Interviewer: A tryptophan on a target helix sits at the heart of this site. The target is a cysteine methyltransferase from Gammaproteobacteria: MALSLDLKRSIWQVVASIPVGRVATYGQIASMAGQPGRARWVGRLLSELPQATTLPWHRVVNASGQITNPHALIQIQRLALEGIKVNNARLSLKQHQWQP

The starting design is an 83-residue minibinder: MSFEDYFEKALEEVVKDEEEKEQIIIDFLIAGVPQAKDPKEVSKEDMKKLLERFFKSPEGKRSERMKKLYYEVLDRLFELIKQ

How do they meet?

Designer: The binder's second helix lies across that tryptophan, W12, and reaches the target loop carrying T54 and L55. Its first helix faces the target's D6 and R9. All structures and outcomes here are computed predictions, plausible but never checked by measurement.

Interviewer: Changes always refer to the binder. Is E8R+I26V predicted to bind less well than the starting design?

Designer: Yes, far less well by prediction, with no reliable pose. Arginine replaces a salt bridge to the target's R9 with likely repulsion, while valine shortens a side chain resting on the target's W12 and L55. Either could contribute.

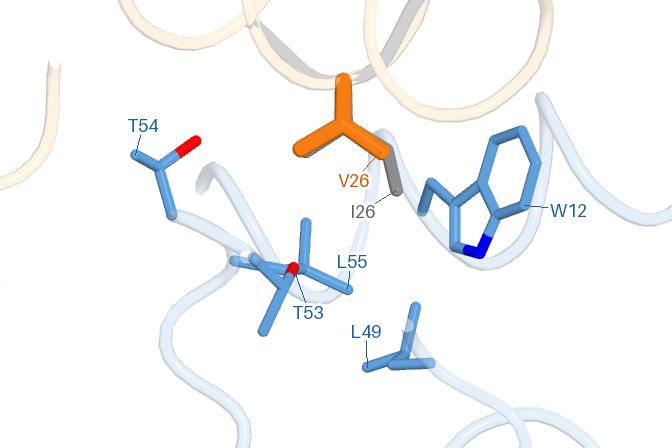
I26V overlaid on the earlier pose near target W12 and L55, with the old side chain gray, the new orange and target residues blue. Only one of the repeated predictions is pictured each time, with dashes for its possible hydrogen bonds; the discussion ignores those that don't recur across predictions.

Interviewer: Which way does predicted affinity move with E22Y?

Designer: Sharply downward in the model, which cannot place the binder confidently. The glutamate pairs with the target's K8 and leans on W12. Tyrosine is bulkier and uncharged, so it probably forfeits that pairing.

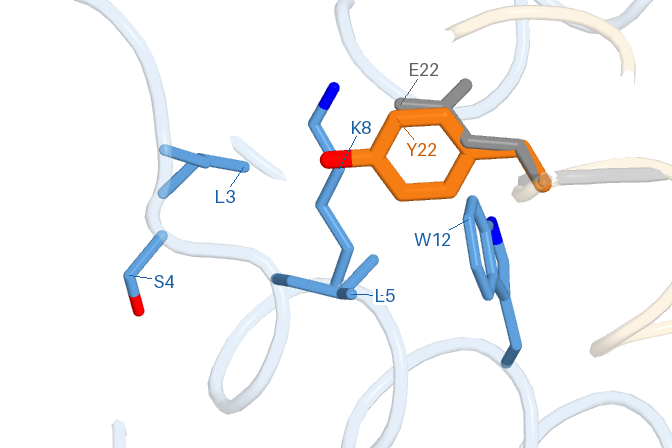
E22Y overlaid on the earlier pose near target K8 and W12.

Interviewer: Is weaker binding predicted for I30H?

Designer: Yes, it's predicted to be much weaker, and the pose becomes uncertain. Isoleucine nestles against the target's A16 and T54, where a polar ring may fit poorly.

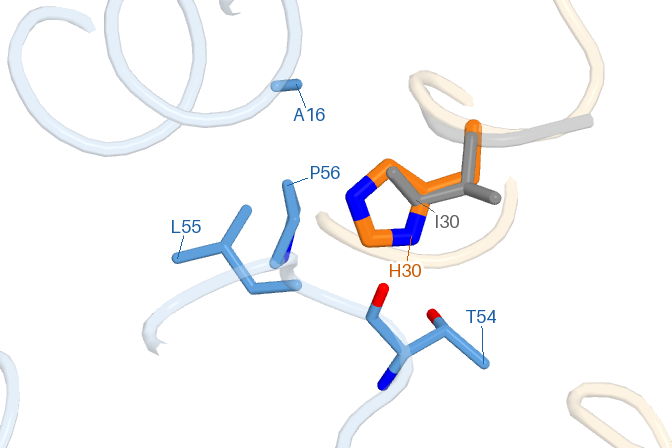
I30H overlaid on the earlier pose near target A16 and T54.

Interviewer: Is modelled binding better after E19L+I25D?

Designer: No, it's predicted to be far worse, without a dependable pose. The binder's E19 has no lasting target contact, but I25 covers the target's L5 and W12. Burying a charge there is the likelier problem, though the changes come together.

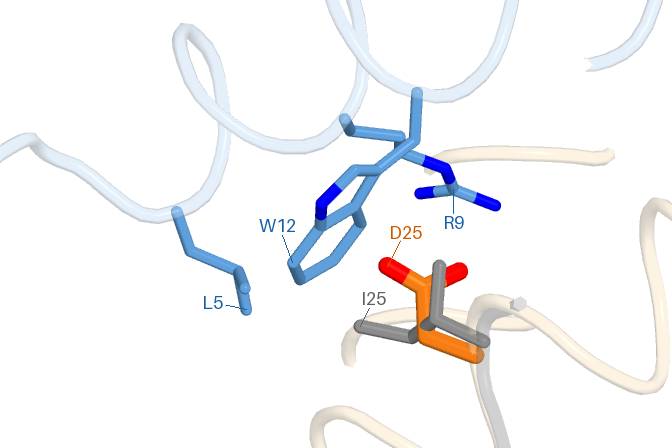
I25D overlaid on the earlier pose near target L5 and W12.

Interviewer: How does E8L+Q35K alter the interaction?

Designer: The predicted interaction is enhanced, and this becomes the working design. The binder's E8 forms a salt bridge with the target's R9 but also sits near the negative D6. Leucine rests against R9, plausibly trading the bridge for nonpolar contact and less repulsion. Binder position 35, in a loop, has no steady contact before or after, though its contribution cannot be excluded.

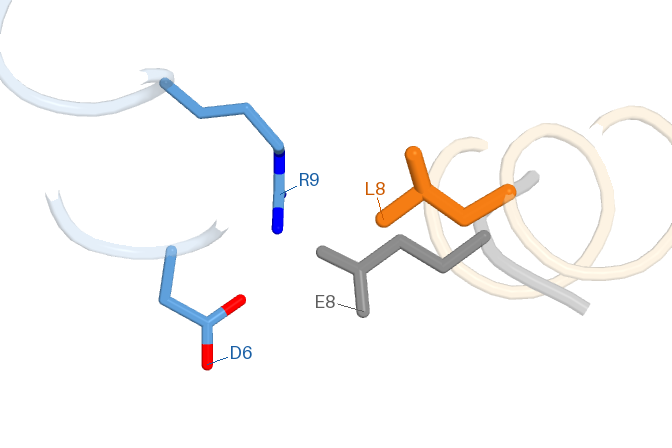
E8L beside target D6 and R9.

Interviewer: Would L8Y+D27E be expected to bind less well than that?

Designer: Yes, far less well in the model. Tyrosine still lies against the target's R9, but the longer glutamate loses aspartate's hydrogen bond to the target's T54. The binder's E4 also loses its salt bridge to R9, and a new contact between its I30 and the target's L55 apparently doesn't compensate.

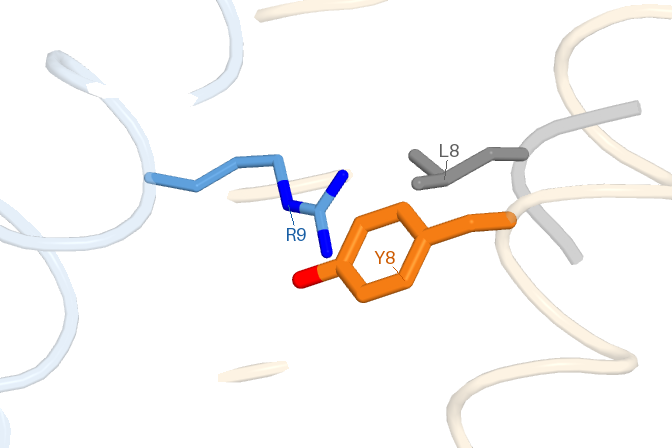
L8Y beside target R9.

Interviewer: Where does L29F take the computed affinity?

Designer: Steeply down, by prediction, leaving no trustworthy pose. Leucine fits against the target's W12 and Q13. Phenylalanine is hydrophobic too, so size or shape is the likely obstacle.

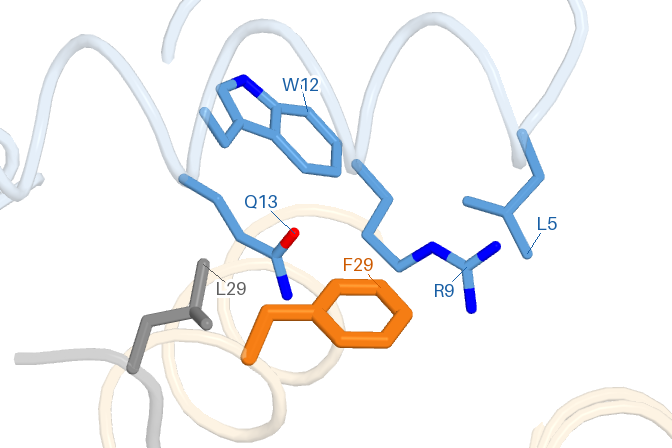
L29F near target W12 and Q13.

Interviewer: Is weaker binding expected with Q23N+I26L?

Designer: Yes, it's modelled as much weaker, with the placement in doubt. The binder's Q23 only grazes the target's A52. Leucine keeps isoleucine's volume but branches farther out, which may spoil the fit against the target's W12 and L55.

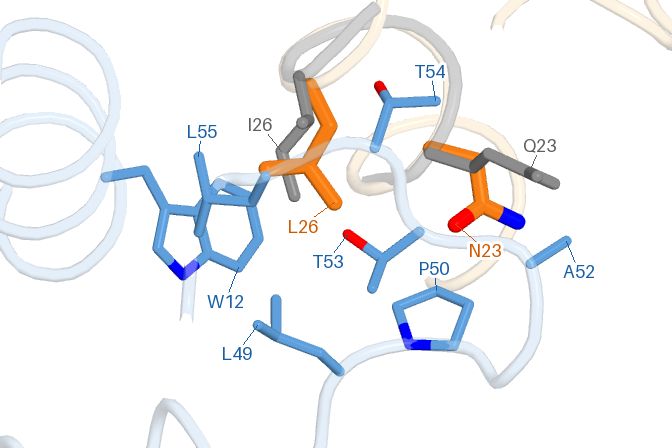
Q23N and I26L near target W12, A52 and L55.

Interviewer: Does I26M+G60N improve predicted binding?

Designer: No, computed binding is far worse, and no convincing pose emerges. Flexible methionine may fill the space by the target's W12 and L55 less snugly. The binder's G60 makes no regular target contact, but replacing a loop glycine could strain the backbone.

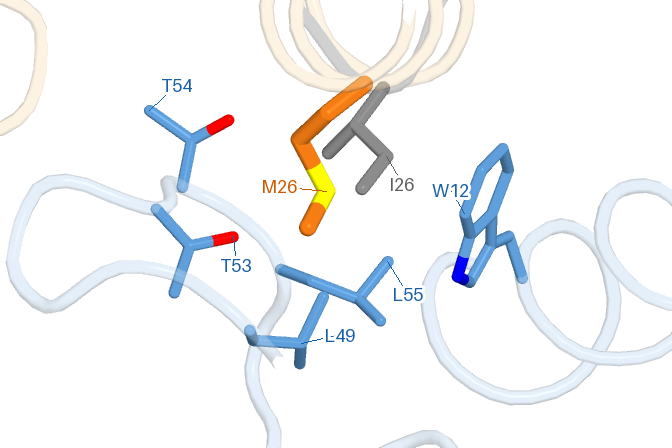
I26M overlaid on the earlier pose near target W12 and L55.

Interviewer: What does I25M+D27Q do to the interaction?

Designer: It's greatly diminished in the prediction, and the pose is unreliable. In the working design, I25 touches the target's L5, R9 and W12, while D27 hydrogen-bonds to the target's T54. Both replacements reach farther and may disturb those fits.

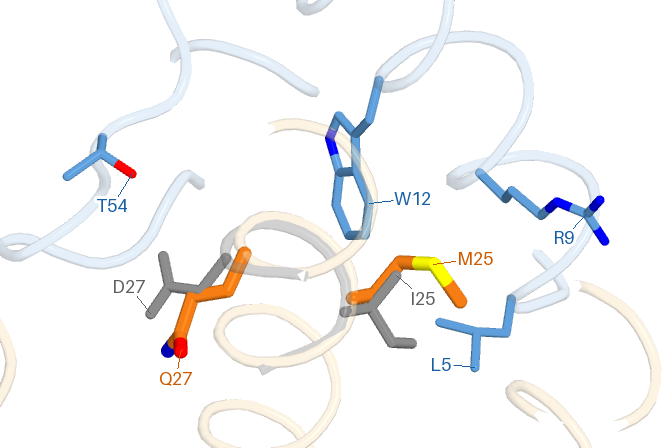
I25M and D27Q near target L5, R9, W12 and T54.

Interviewer: Is I25V+L29A predicted to bind less well?

Designer: Yes, the model puts it far lower. Valine keeps isoleucine's partners, but alanine loses the target's W12 and merely brushes Q13 and A16. The binder's I30 shifts from the target's A16 to L55, and its F54 leaves the target's T54. The binder's L8 gains the target's D6, but a gap beside W12 may outweigh that.

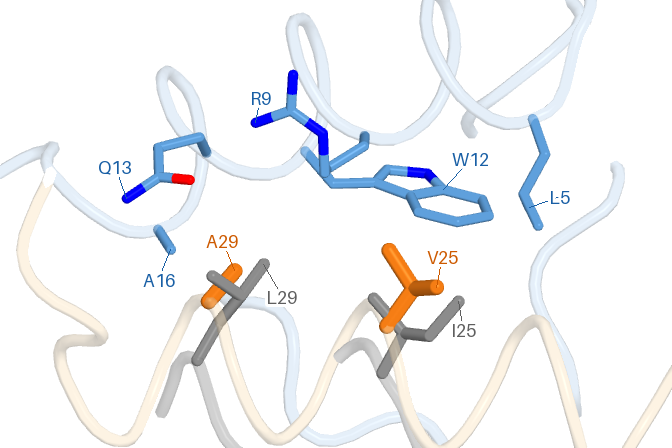
I25V and L29A near target L5, W12 and Q13.

Interviewer: Which direction does modelled affinity go with I26Q+F54T?

Designer: Far downward, the model suggests, with no settled pose. Glutamine brings a polar amide to the target's greasy W12 and L55. Threonine removes the ring with which the binder's third helix meets the target's T54. Both plausibly cost hydrophobic packing.

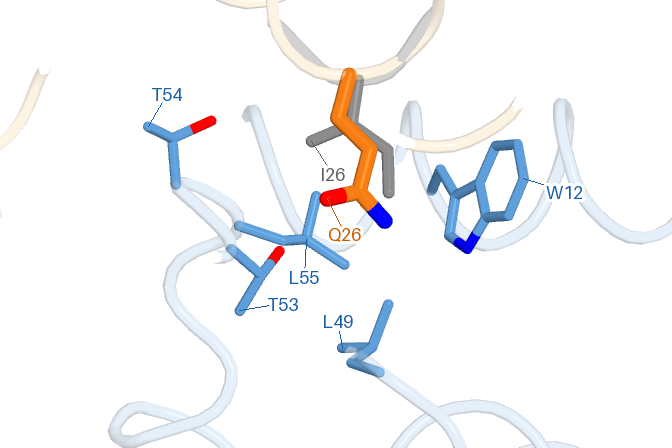
I26Q overlaid on the earlier pose near target W12 and L55.

Interviewer: Is weaker binding predicted with E4N+I30V?

Designer: No, much better binding is predicted, and both changes enter the working design. Asparagine stays against the target's R9, with a hydrogen bond replacing the salt bridge. Valine keeps the target's T54 but releases A16. The binder's L8 gains contact with the target's D6, although its D5 now nears that like charge. The helices may seat more comfortably, but the contacts don't clearly explain so large a gain or credit either change.

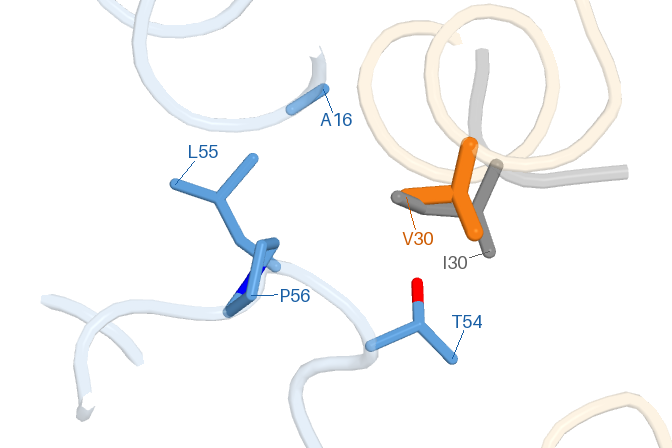
I30V near target A16 and T54.

Interviewer: Is computed binding better after V30N+V33H?

Designer: No, far worse by prediction. Asparagine hydrogen-bonds to the target's T54, including its backbone, where valine simply packs. Those bonds may not repay the cost of stripping water from an amide. Binder loop position 33 has no stable target contact either way.

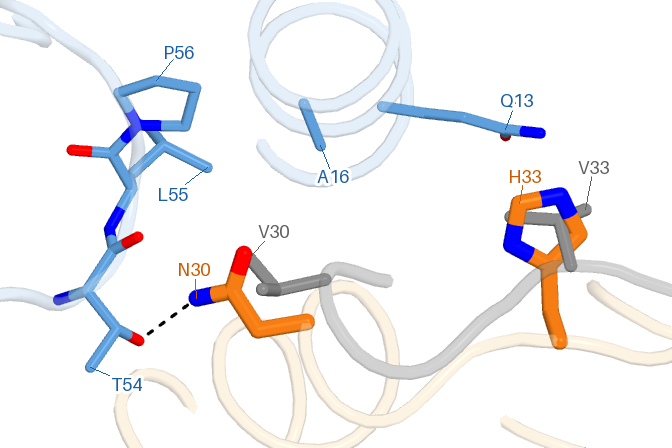
V30N and V33H near target A16 and T54.

Interviewer: How does P34L affect the interaction?

Designer: It's enhanced in the model, so leucine joins the working design. Neither residue holds a target contact from this loop. Elsewhere, the binder's K21 settles against the target's L5, and its D5 no longer crowds the target's D6. Removing proline's backbone constraint may let the helices adjust.

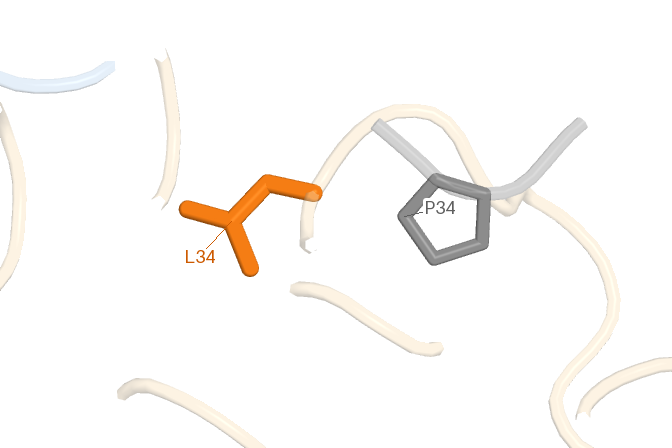
P34L with the old binder overlaid on the new pose, and no target residue close enough to draw.

Interviewer: Would N4D+D27S be expected to bind less well than the working design?

Designer: Yes, far less well by computation, with no credible pose. Serine may be too short to keep aspartate's bond to the target's T54. The new aspartate could attract the target's R9, which N4 rests against, but it also adds negative charge near that helix's D6.

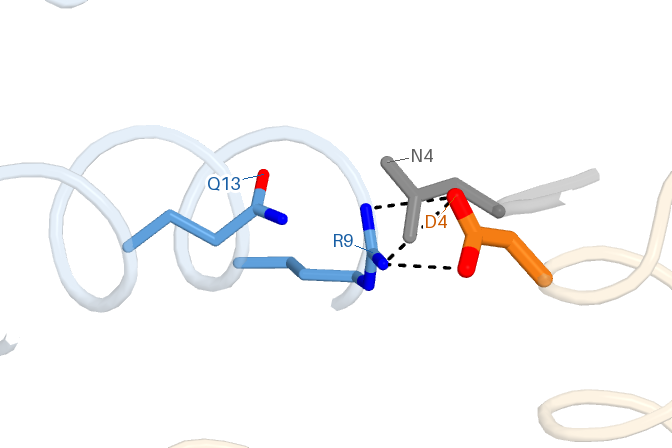
N4D near target R9 and Q13.

Interviewer: Which way does L11K+E59K move predicted affinity?

Designer: Strongly downward in the prediction, and the pose is unresolved. The binder's L11 only skims the target's L5, and its E59 the target's T54, so direct contacts explain little. Lysine at position 11 might disrupt the binder's own packing.

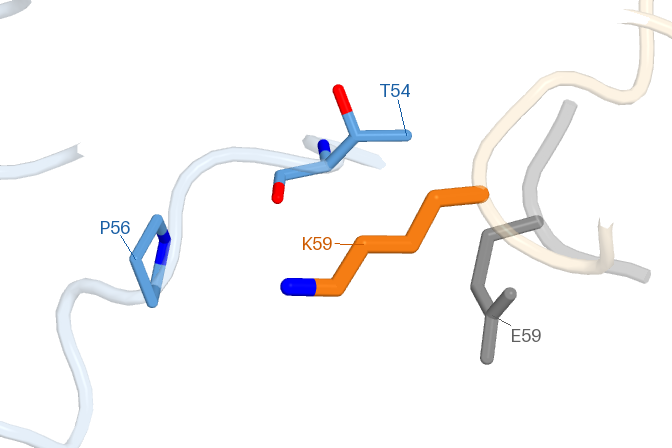
E59K overlaid on the earlier pose near target T54 and P56.

Interviewer: Is weaker binding expected from K21Q+I26V?

Designer: No, comparable binding is predicted, and the working design stays. Glutamine loosens contact with the target's L5, which the binder's L8 picks up. Valine keeps the target's W12 and L55. That points toward E8R as the trouble in the first round, although the surrounding design now differs.

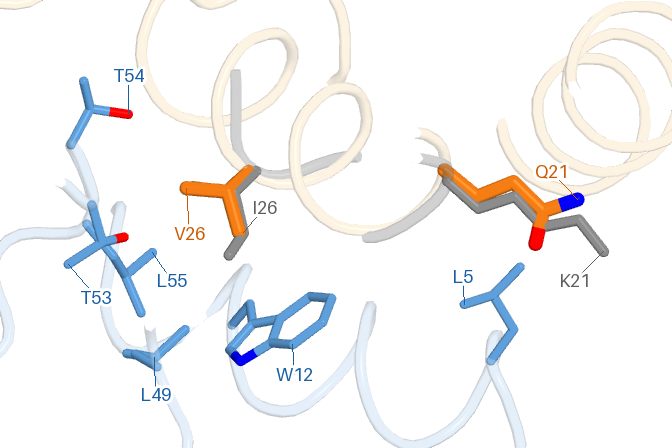
K21Q and I26V near target L5, W12 and L55.

Interviewer: Is predicted binding better after L8E+K21E?

Designer: No, it's modelled as far worse. Glutamate at binder position 8 restores the salt bridge to the target's R9, but also the like charge beside D6. At position 21, it almost loses the target's L5. This fits a preference for leucine at 8, without isolating it.

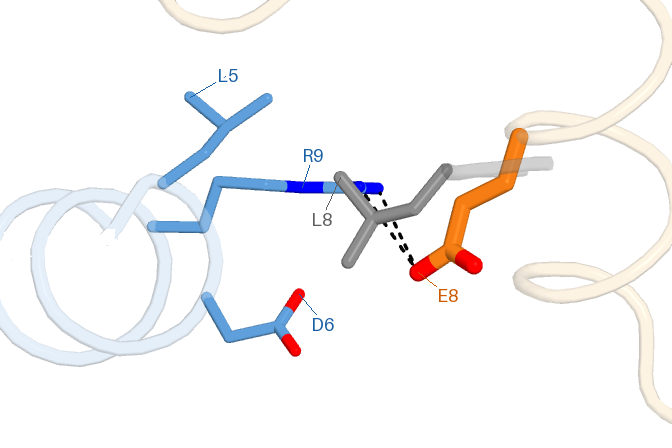
L8E beside target L5, D6 and R9.

Interviewer: Which design comes out best overall?

Designer: The one carrying E4N+E8L+I30V+P34L+Q35K, with a confidently modelled interface and far better predicted binding than the start: MSFNDYFLKALEEVVKDEEEKEQIIIDFLVAGVLKAKDPKEVSKEDMKKLLERFFKSPEGKRSERMKKLYYEVLDRLFELIKQ

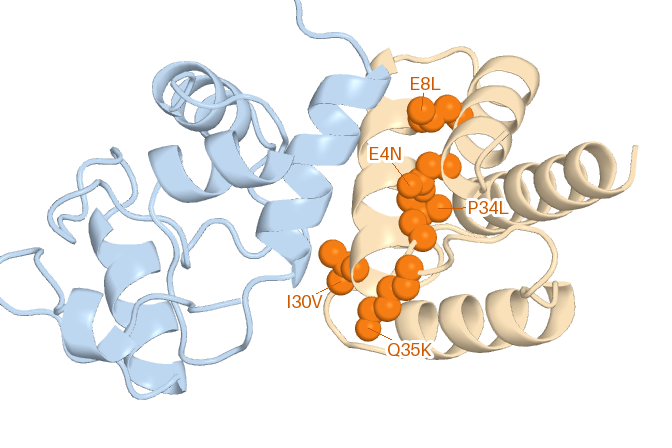
The final complex, with the target pale blue, the binder pale orange and side chains that differ from the start as orange spheres.

Interviewer: So what does this target want from a binder?

Designer: The predictions favor closely fitted aliphatic side chains around the target's W12: isoleucine at binder position 25, isoleucine or perhaps valine at 26, and leucine at 29. Beside them, they favor keeping E22 for the target's K8, and D27, V30 and F54 for the target's T54.

Facing the target's D6 and R9, they favor neutral residues, asparagine at binder position 4 and leucine at 8, with leucine also replacing proline in the loop at 34. Much of this rests on paired changes, but the predictions argue against rings at 22, 29 or 30, polar groups in the hydrophobic patch, altered reach at 27, and salt bridges that bring an acid close to the target's D6.